# A nanobody against a cupin domain

An arginine on a strand of the target, a cupin domain-containing protein from Pseudomonadota, gave this site its character by placing a positive charge among valine, leucine, histidine and glutamate side chains. All structures and effects on binding described here were computed, and none was measured.

Target sequence: MQEQIFREQLKAAGFTELVIVKREPHGVLERHCHPFEARALVLDGELTIHTDAGEQRYQQGDVFHLALNQPHSEIFGAQGVRYLVGRKPVIL

Starting nanobody: QVQLVETGGGLVQPGGSLRLSCAASGFTVSDYSTGWARQVPGKGLEWVSYIKVSGDIEYQSSVKGRFTISRDNAKSTVYLQMNSLKPEDTAVYYCARDAYPNDNTEYFPLFEYWGQGTQVTVSS

Folding the sequences together gives this model.
Amino acid sequence: MQEQIFREQLKAAGFTELVIVKREPHGVLERHCHPFEARALVLDGELTIHTDAGEQRYQQGDVFHLALNQPHSEIFGAQGVRYLVGRKPVIL
Amino acid sequence: QVQLVETGGGLVQPGGSLRLSCAASGFTVSDYSTGWARQVPGKGLEWVSYIKVSGDIEYQSSVKGRFTISRDNAKSTVYLQMNSLKPEDTAVYYCARDAYPNDNTEYFPLFEYWGQGTQVTVSS
Repeated sequence: MQEQIFREQLKAAGFTELVIVKREPHGVLERHCHPFEARALVLDGELTIHTDAGEQRYQQGDVFHLALNQPHSEIFGAQGVRYLVGRKPVIL
Repeated sequence: QVQLVETGGGLVQPGGSLRLSCAASGFTVSDYSTGWARQVPGKGLEWVSYIKVSGDIEYQSSVKGRFTISRDNAKSTVYLQMNSLKPEDTAVYYCARDAYPNDNTEYFPLFEYWGQGTQVTVSS
């Protein structure tokens, strides 16, 4: 998916906080969750996300979704990863 | 396992004070940027304050001069002292930690580890 199309889709879906994230080669994030929904487009490199449903690998052009408060961990590939992420918190 | 647990929220009148505490476990507090964000009714999630690994502190402009962030490395605790509270400070306050160790003073923190939040209500 192209980045500009993804940005427009995020804005249309109510994701107003957009950030480019860079993660180091072979990095790991331990099991965690956060008080926002996330959708991300992988710009280069790769990562693997582990959830209670299993694991999924993502590479350039792939999109991943994390639900509000979804427990997960992350492993970054040998070249690291860059992704564009939109964050959408619960509106109380 | 990394854990962050917030306490100290409650109901307070305008002009009052509260002190929030964030008990951290599973990591060394001084090795990571840590801070506070809040979920404001109708407005979503916004950053309030954070302490970088360097010790440098940032505040959102609307709380600067009223709120003070601090940490006690020996107790593995991060605090937010909130003075001169206003109704617009009403929110769920979250303690959060950066993804990995960083001693760089020129980054925008991208926090991945979050507590469950504590409610602060400022109402007359």

With each chain numbered sequentially, that arginine was target R23. It faced the binder's CDR3 loop, while binder framework residues Q39, L45, Y94 and W114 met target H34 to F36, P89 and V90. Each variant was compared with the template, the best design up to that point.

## 1. Positions 112 and 113

The first variant changed E to D at position 112 and Y to H at position 113. Binder E112 had formed salt bridges with target R23 and R87, touched L29 and hydrogen-bonded to H32. Binder Y113 had rested on target E30 and H32, bonding to the E30 backbone.

Predicted binding was far weaker. The variant could not be placed reliably, so its contacts offered no explanation.

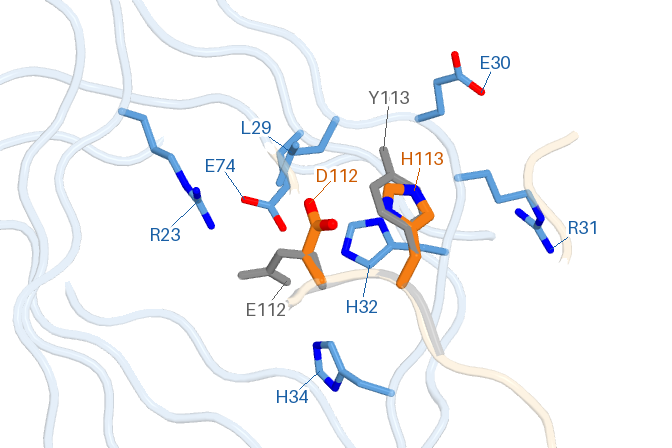
E to D at 112 and Y to H at 113, overlaid on the template's pose, with old side chains gray, new ones orange and target residues including R23, E30 and H32 blue. Throughout, dashed lines are the polar contacts of just the one model drawn; the text follows the consensus of the predictions, so the two can differ.

## 2. Positions 110 and 112

L to E at position 110 was paired with E to P at position 112. Binder L110 had touched target V21 and R87, while E112 had held its salt bridges close to the like-charged target E74.

The pair was predicted to be beneficial and became the template. E110 still touched target V21, P112 lay against target L29 and H32, and binder P109 gained a backbone hydrogen bond to target R87. Proline may have stiffened the loop and relieved repulsion, though neither substitution was tested alone.

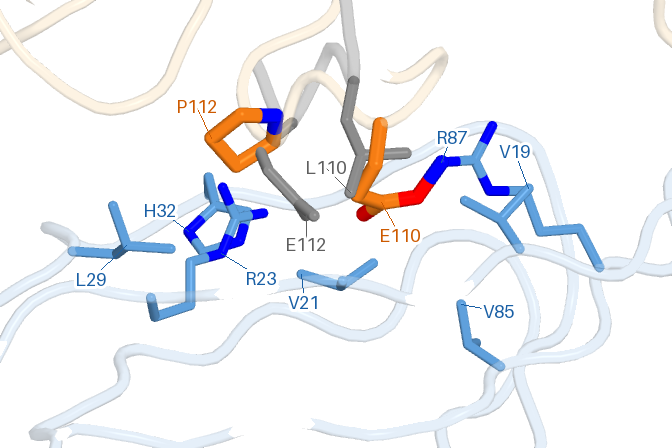
L to E at 110 and E to P at 112, with target V21, L29, H32 and R87.

## 3. Positions 100 and 103

Next came Y to E at position 100 and D to K at position 103. Binder Y100 had contacted target E24 and L29; D103 had lacked a steady partner.

Predicted affinity was higher, and both substitutions were carried forward. K103 formed a salt bridge with target E24, which E100 also touched despite their like charges, and binder Y113 gained contact with target L29. The new attraction plausibly outweighed the repulsion.

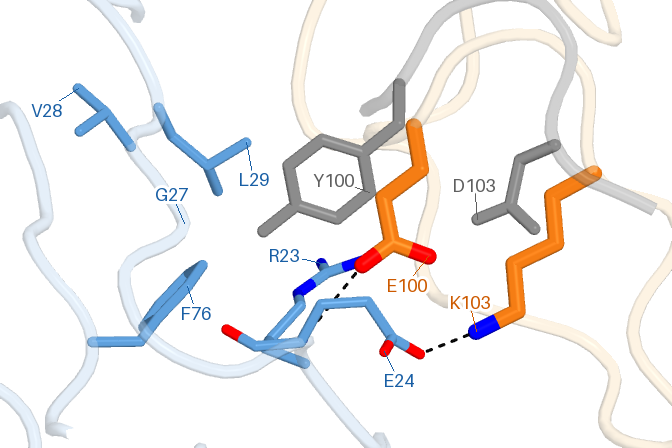
Y to E at 100 and D to K at 103, near target E24 and L29.

## 4. Positions 99 and 103

This variant combined A to Y at position 99 with K to Y at position 103. Binder A99 had grazed target R23 and L29, and K103 had paired with target E24.

The combination was predicted to be strongly deleterious. Y99 reached target R23, L29 and F76, but Y103 found no steady partner. Binder E100 and Y113 also lost their packing against target E24 and E30, respectively. Crowding and the missing salt bridge may both have contributed.

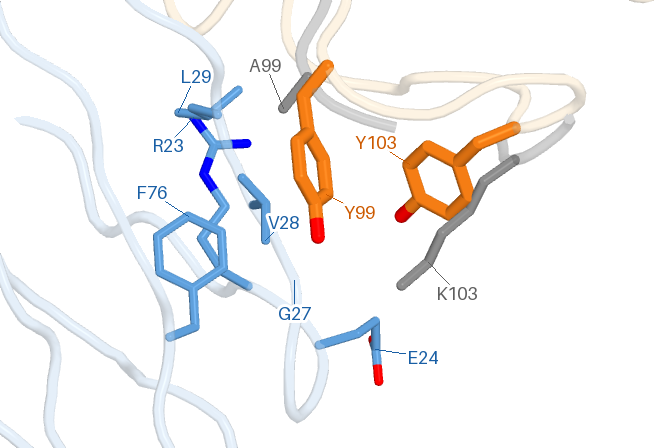
A to Y at 99 and K to Y at 103, with target R23, E24, L29 and F76.

## 5. Positions 98 and 108

D to P at position 98 accompanied F to H at position 108. Binder D98 had only brushed target R23, and F108 had made no lasting contact.

The effect was predicted to be neutral, and the template stood. P98 had no steady partner, and H108 just reached target V19. Binder P109 gained contacts with target E17 and V19, while binder L45 lost target P89. Both substituted positions appeared peripheral.

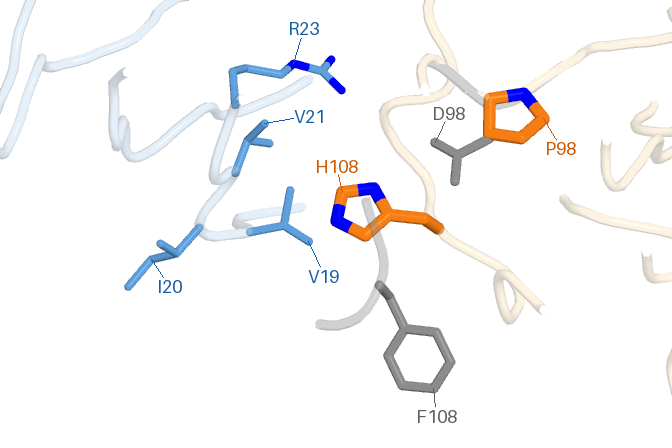
D to P at 98 and F to H at 108, near target V19 and R23.

## 6. Position 113

Y to V at position 113 replaced a ring that had lain across target L29, E30 and H32 and hydrogen-bonded to the E30 backbone.

Predicted affinity was much lower. V113 kept only target H32, which binder P112 no longer touched. New contacts by binder V2 and A99 did not compensate, and valine was probably too short to span the patch.

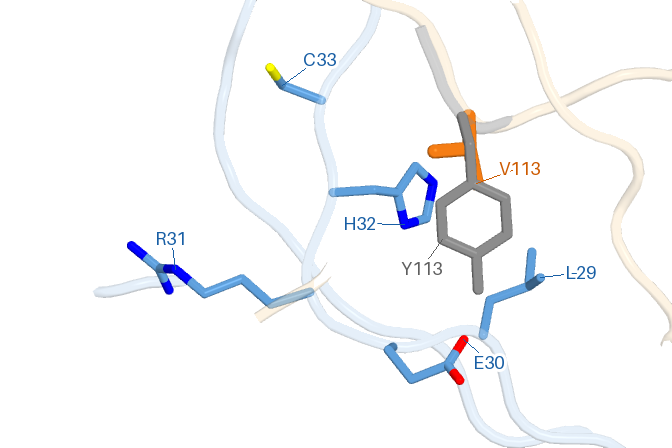
Y to V at 113, beside target L29, E30 and H32.

## 7. Position 109

The substitution here was P to E at position 109. Despite the backbone bond seen earlier, this proline had held no consistent contact with the target.

The change was predicted to strengthen binding and entered the template. E109 lay against target V19 and made a backbone hydrogen bond to target R87, although binder P112 lost target H32. No salt bridge appeared, so a better local fit may have mattered more than charge.

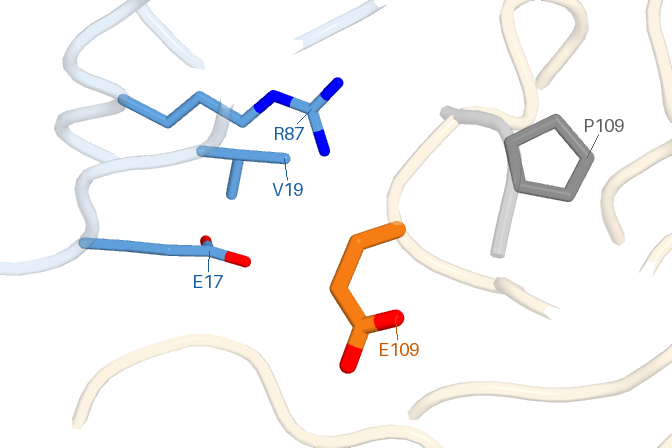
P to E at 109, with the earlier binder overlaid on the new pose beside target E17, V19 and R87.

## 8. Position 113

Y to W at position 113 enlarged the aromatic residue that had covered target L29, E30 and H32.

Binding was predicted to be far weaker. W113 touched the same residues but lacked the hydrogen bond to the target E30 backbone, and binder E109 came near the like-charged target E17. Aromatic coverage alone seemed insufficient.

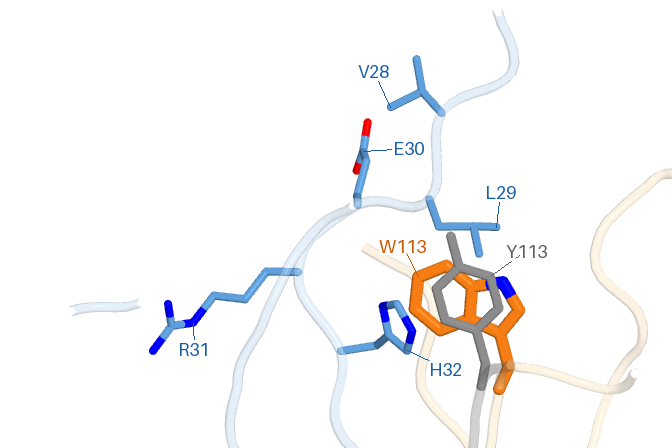
Y to W at 113, with target L29, E30 and H32.

## 9. Positions 110 and 112

E to D at position 110 was joined by P to D at position 112. Binder E110 had touched target V21 and made a backbone hydrogen bond to R23; P112 had sat against target R23 and L29.

The pair was predicted to weaken binding greatly. D110 kept the backbone bond but lost target V21. D112 formed salt bridges with target R23 and R87 but lay near target E74. These bridges apparently could not repay the repulsion, lost packing and added flexibility.

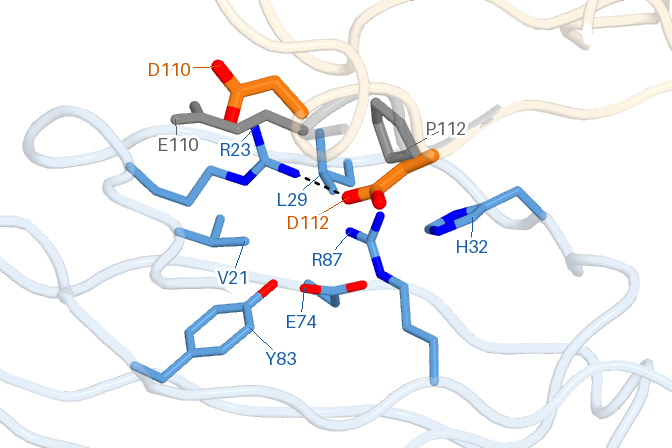
E to D at 110 and P to D at 112, among target V21, R23, E74 and R87.

## 10. Positions 110 and 112

E to L at position 110 and P to E at position 112 restored the starting residues, replacing a pair that had contacted target V21, R23 and L29.

Predicted affinity was far lower. L110 touched target V21 without the backbone bond to R23. E112 bonded to target R23 and H32 but again approached E74, and binder E100 traded packing against target E24 for a salt bridge with R23. The result echoed variant 2, suggesting that loop shape mattered more than additional salt bridges.

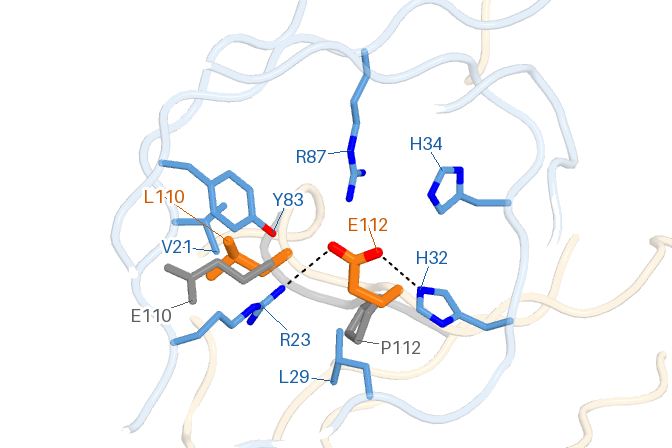
E to L at 110 and P to E at 112, with target V21, R23 and H32.

## 11. Positions 110 and 112

E to S at position 110 and P to G at position 112 shortened the residues that had met target V21, R23 and L29.

Together they were predicted to be strongly deleterious. S110 retained only the backbone bond to target R23, and G112 merely skimmed target R23, L29 and H32. Leaving position 112 uncharged was not enough here; packing or rigidity probably counted too.

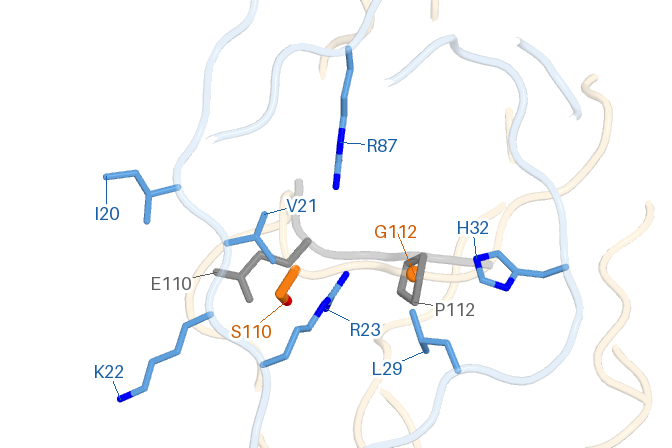
E to S at 110 and P to G at 112, near target V21, R23 and L29.

## 12. Position 33

In the binder's CDR1, S to A at position 33 altered a residue with no steady target contact.

Predicted binding was essentially unchanged, and serine was retained. Binder A33 likewise made no lasting contact, which probably explained the tolerance, although binder L45 gained a backbone hydrogen bond to target E17.

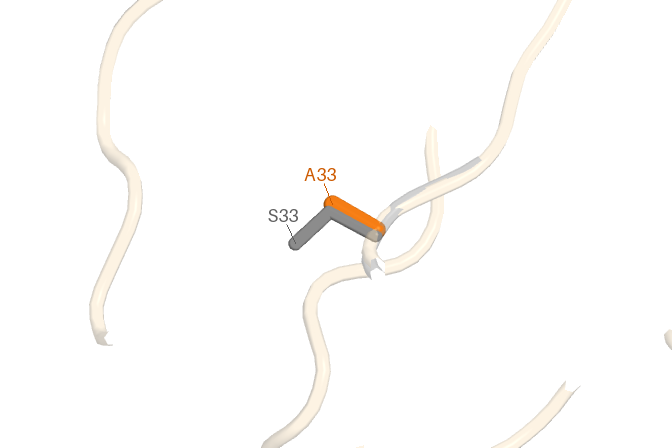
S to A at binder position 33, with no target residue near enough to draw.

## 13. Positions 110 and 113

E to D at position 110 came with Y to M at position 113. Binder E110 had engaged target V21 and R23, and Y113 the target patch of L29, E30 and H32.

This variant's predicted affinity was much lower. M113 covered the patch without bonding to the target E30 backbone, while D110 lost target V21. Either loss could have been responsible.

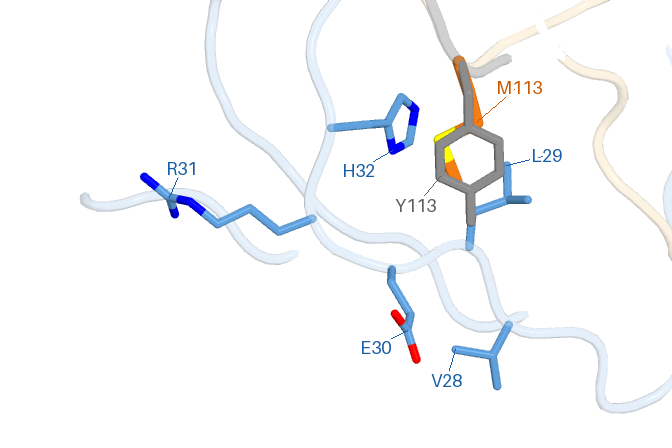
Y to M at 113, beside target L29, E30 and H32.

## 14. Positions 109 and 112

The substitutions were E to Y at position 109 and P to T at position 112. Binder E109 had contacted target V19 and R87, and P112 target R23 and L29.

They were predicted to weaken binding sharply. Y109 preserved the glutamate's contacts, whereas T112 touched target L29 and H32 but not R23. Binder E100 and K103 both lost target E24, hinting at a shift across the loop.

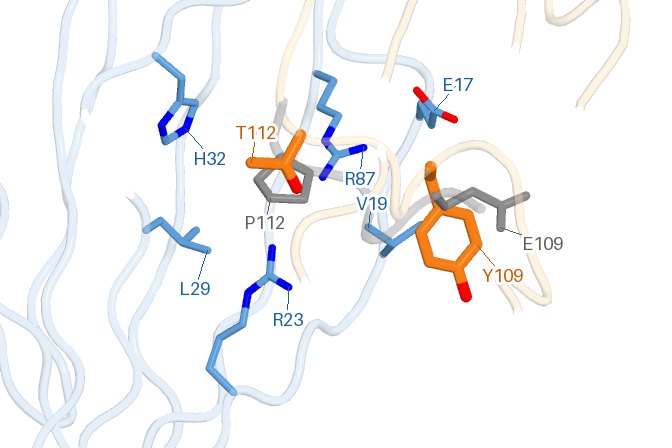
E to Y at 109 and P to T at 112, with target V19, R23, L29 and R87.

## 15. Positions 109 and 110

E to L at position 109 was combined with E to D at position 110. The two glutamates had touched target V19 and V21 and made backbone bonds to target R87 and R23, respectively.

Predicted binding was weaker. Both backbone bonds survived and D110 gained a salt bridge with target R87, but both valine contacts disappeared, a likely cause. Variants 9 and 13 also carried D110, so their larger losses probably owed something to positions 112 and 113.

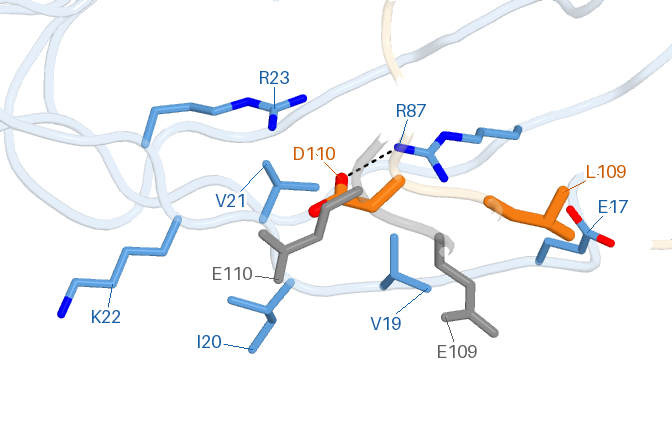
E to L at 109 and E to D at 110, along target V19, V21, R23 and R87.

## 16. Positions 103 and 109

This variant carried K to R at position 103 and E to G at position 109. Binder K103 had paired with target E24, and E109 had met target V19 and R87.

The changes were predicted to be deleterious. R103 lost the salt bridge and lay near the positive target R23, while G109 kept its backbone bond but lost target V19. Misplaced charge and reduced packing may have shared the cost.

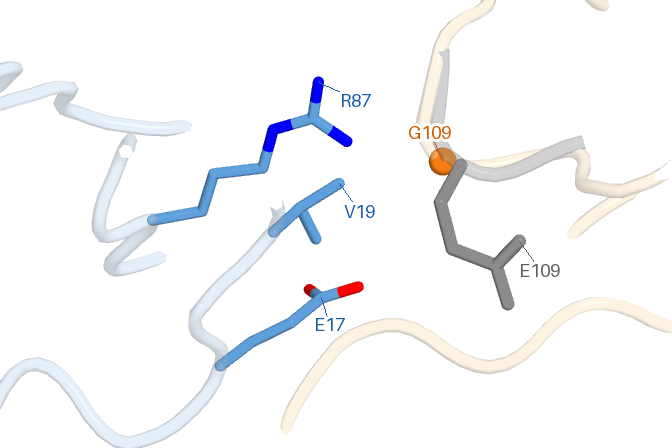
E to G at 109, near target E17, V19 and R87.

## 17. Position 113

Y to H at position 113 was now made alone, replacing the tyrosine that had spanned target L29, E30 and H32.

Predicted affinity was far lower. H113 touched only target H32 and made no bond to the E30 backbone. Like valine, the smaller ring seemed to lack the necessary reach.

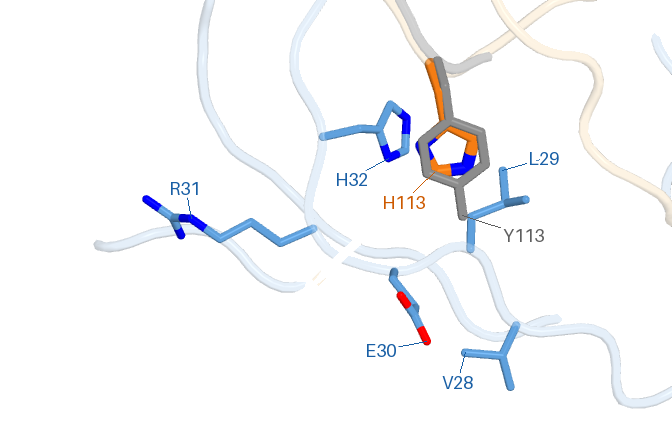
Y to H at 113, with target L29, E30 and H32.

## 18. Positions 99 and 100

A to I at position 99 was paired with E to S at position 100. Binder A99 had lightly touched target R23 and L29, and E100 had rested against target E24.

The pair was predicted to be strongly deleterious. I99 contacted target R23, L29 and F76, but S100 had no steady partner and binder K103 lost its salt bridge. As in variant 4, bulk at 99 may have displaced the loop from target E24, though its effect was never isolated.

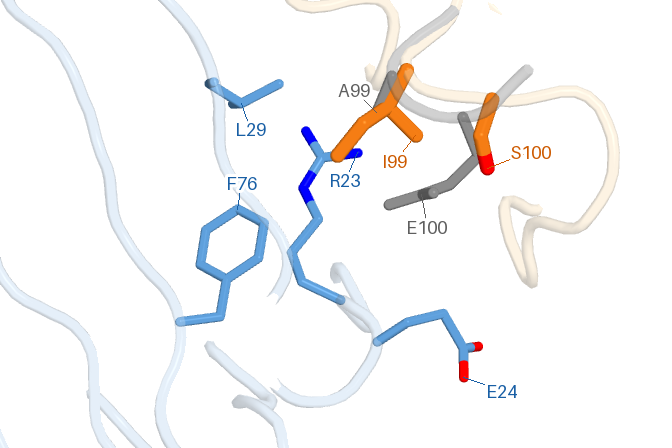
A to I at 99 and E to S at 100, among target R23, E24, L29 and F76.

## What the target wanted from a binder

The best design was variant 7, which differed from the start by E100, K103, E109, E110 and P112. Its predicted binding was far stronger than that of the starting nanobody, and its interface was modelled with confidence.

Final sequence: QVQLVETGGGLVQPGGSLRLSCAASGFTVSDYSTGWARQVPGKGLEWVSYIKVSGDIEYQSSVKGRFTISRDNAKSTVYLQMNSLKPEDTAVYYCARDAEPNKNTEYFEEFPYWGQGTQVTVSS

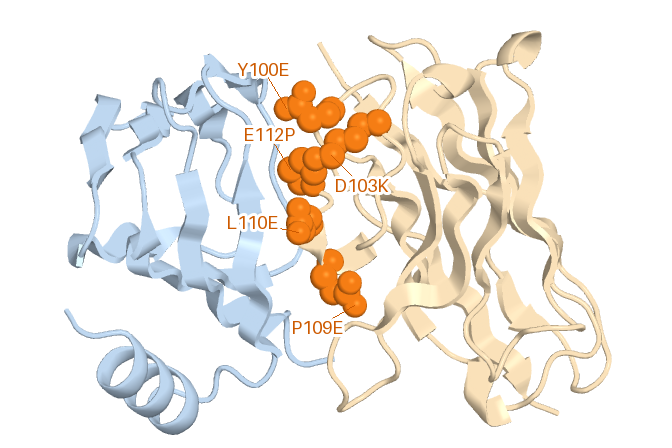
The final complex, with the target pale blue, the binder pale orange and the substituted side chains as orange spheres.

The predictions most clearly favored tyrosine at binder position 113, the only residue tried there that both covered target L29, E30 and H32 and bonded to the E30 backbone. They also favored glutamate at 109, against target V19 with a backbone bond to R87.

Other preferences emerged in pairs. Glutamate at 110 and proline at 112 fitted target V21, R23 and L29, while glutamate at 100 and lysine at 103 engaged target E24. The framework supplied the rest and was never varied: binder Q39 hydrogen-bonded to the target V90 backbone, and the nonpolar or aromatic binder residues L45, Y94 and W114 covered target H34 to F36 and P89.

The predictions disfavored replacing Y113, as well as combinations that enlarged A99, shortened E110, removed P112 or broke the salt bridge to target E24. Acidic residues at 112 could pair with the target's arginines but also approached its E74. On this surface, close packing and backbone hydrogen bonds appeared to be worth more than extra salt bridges to those arginines.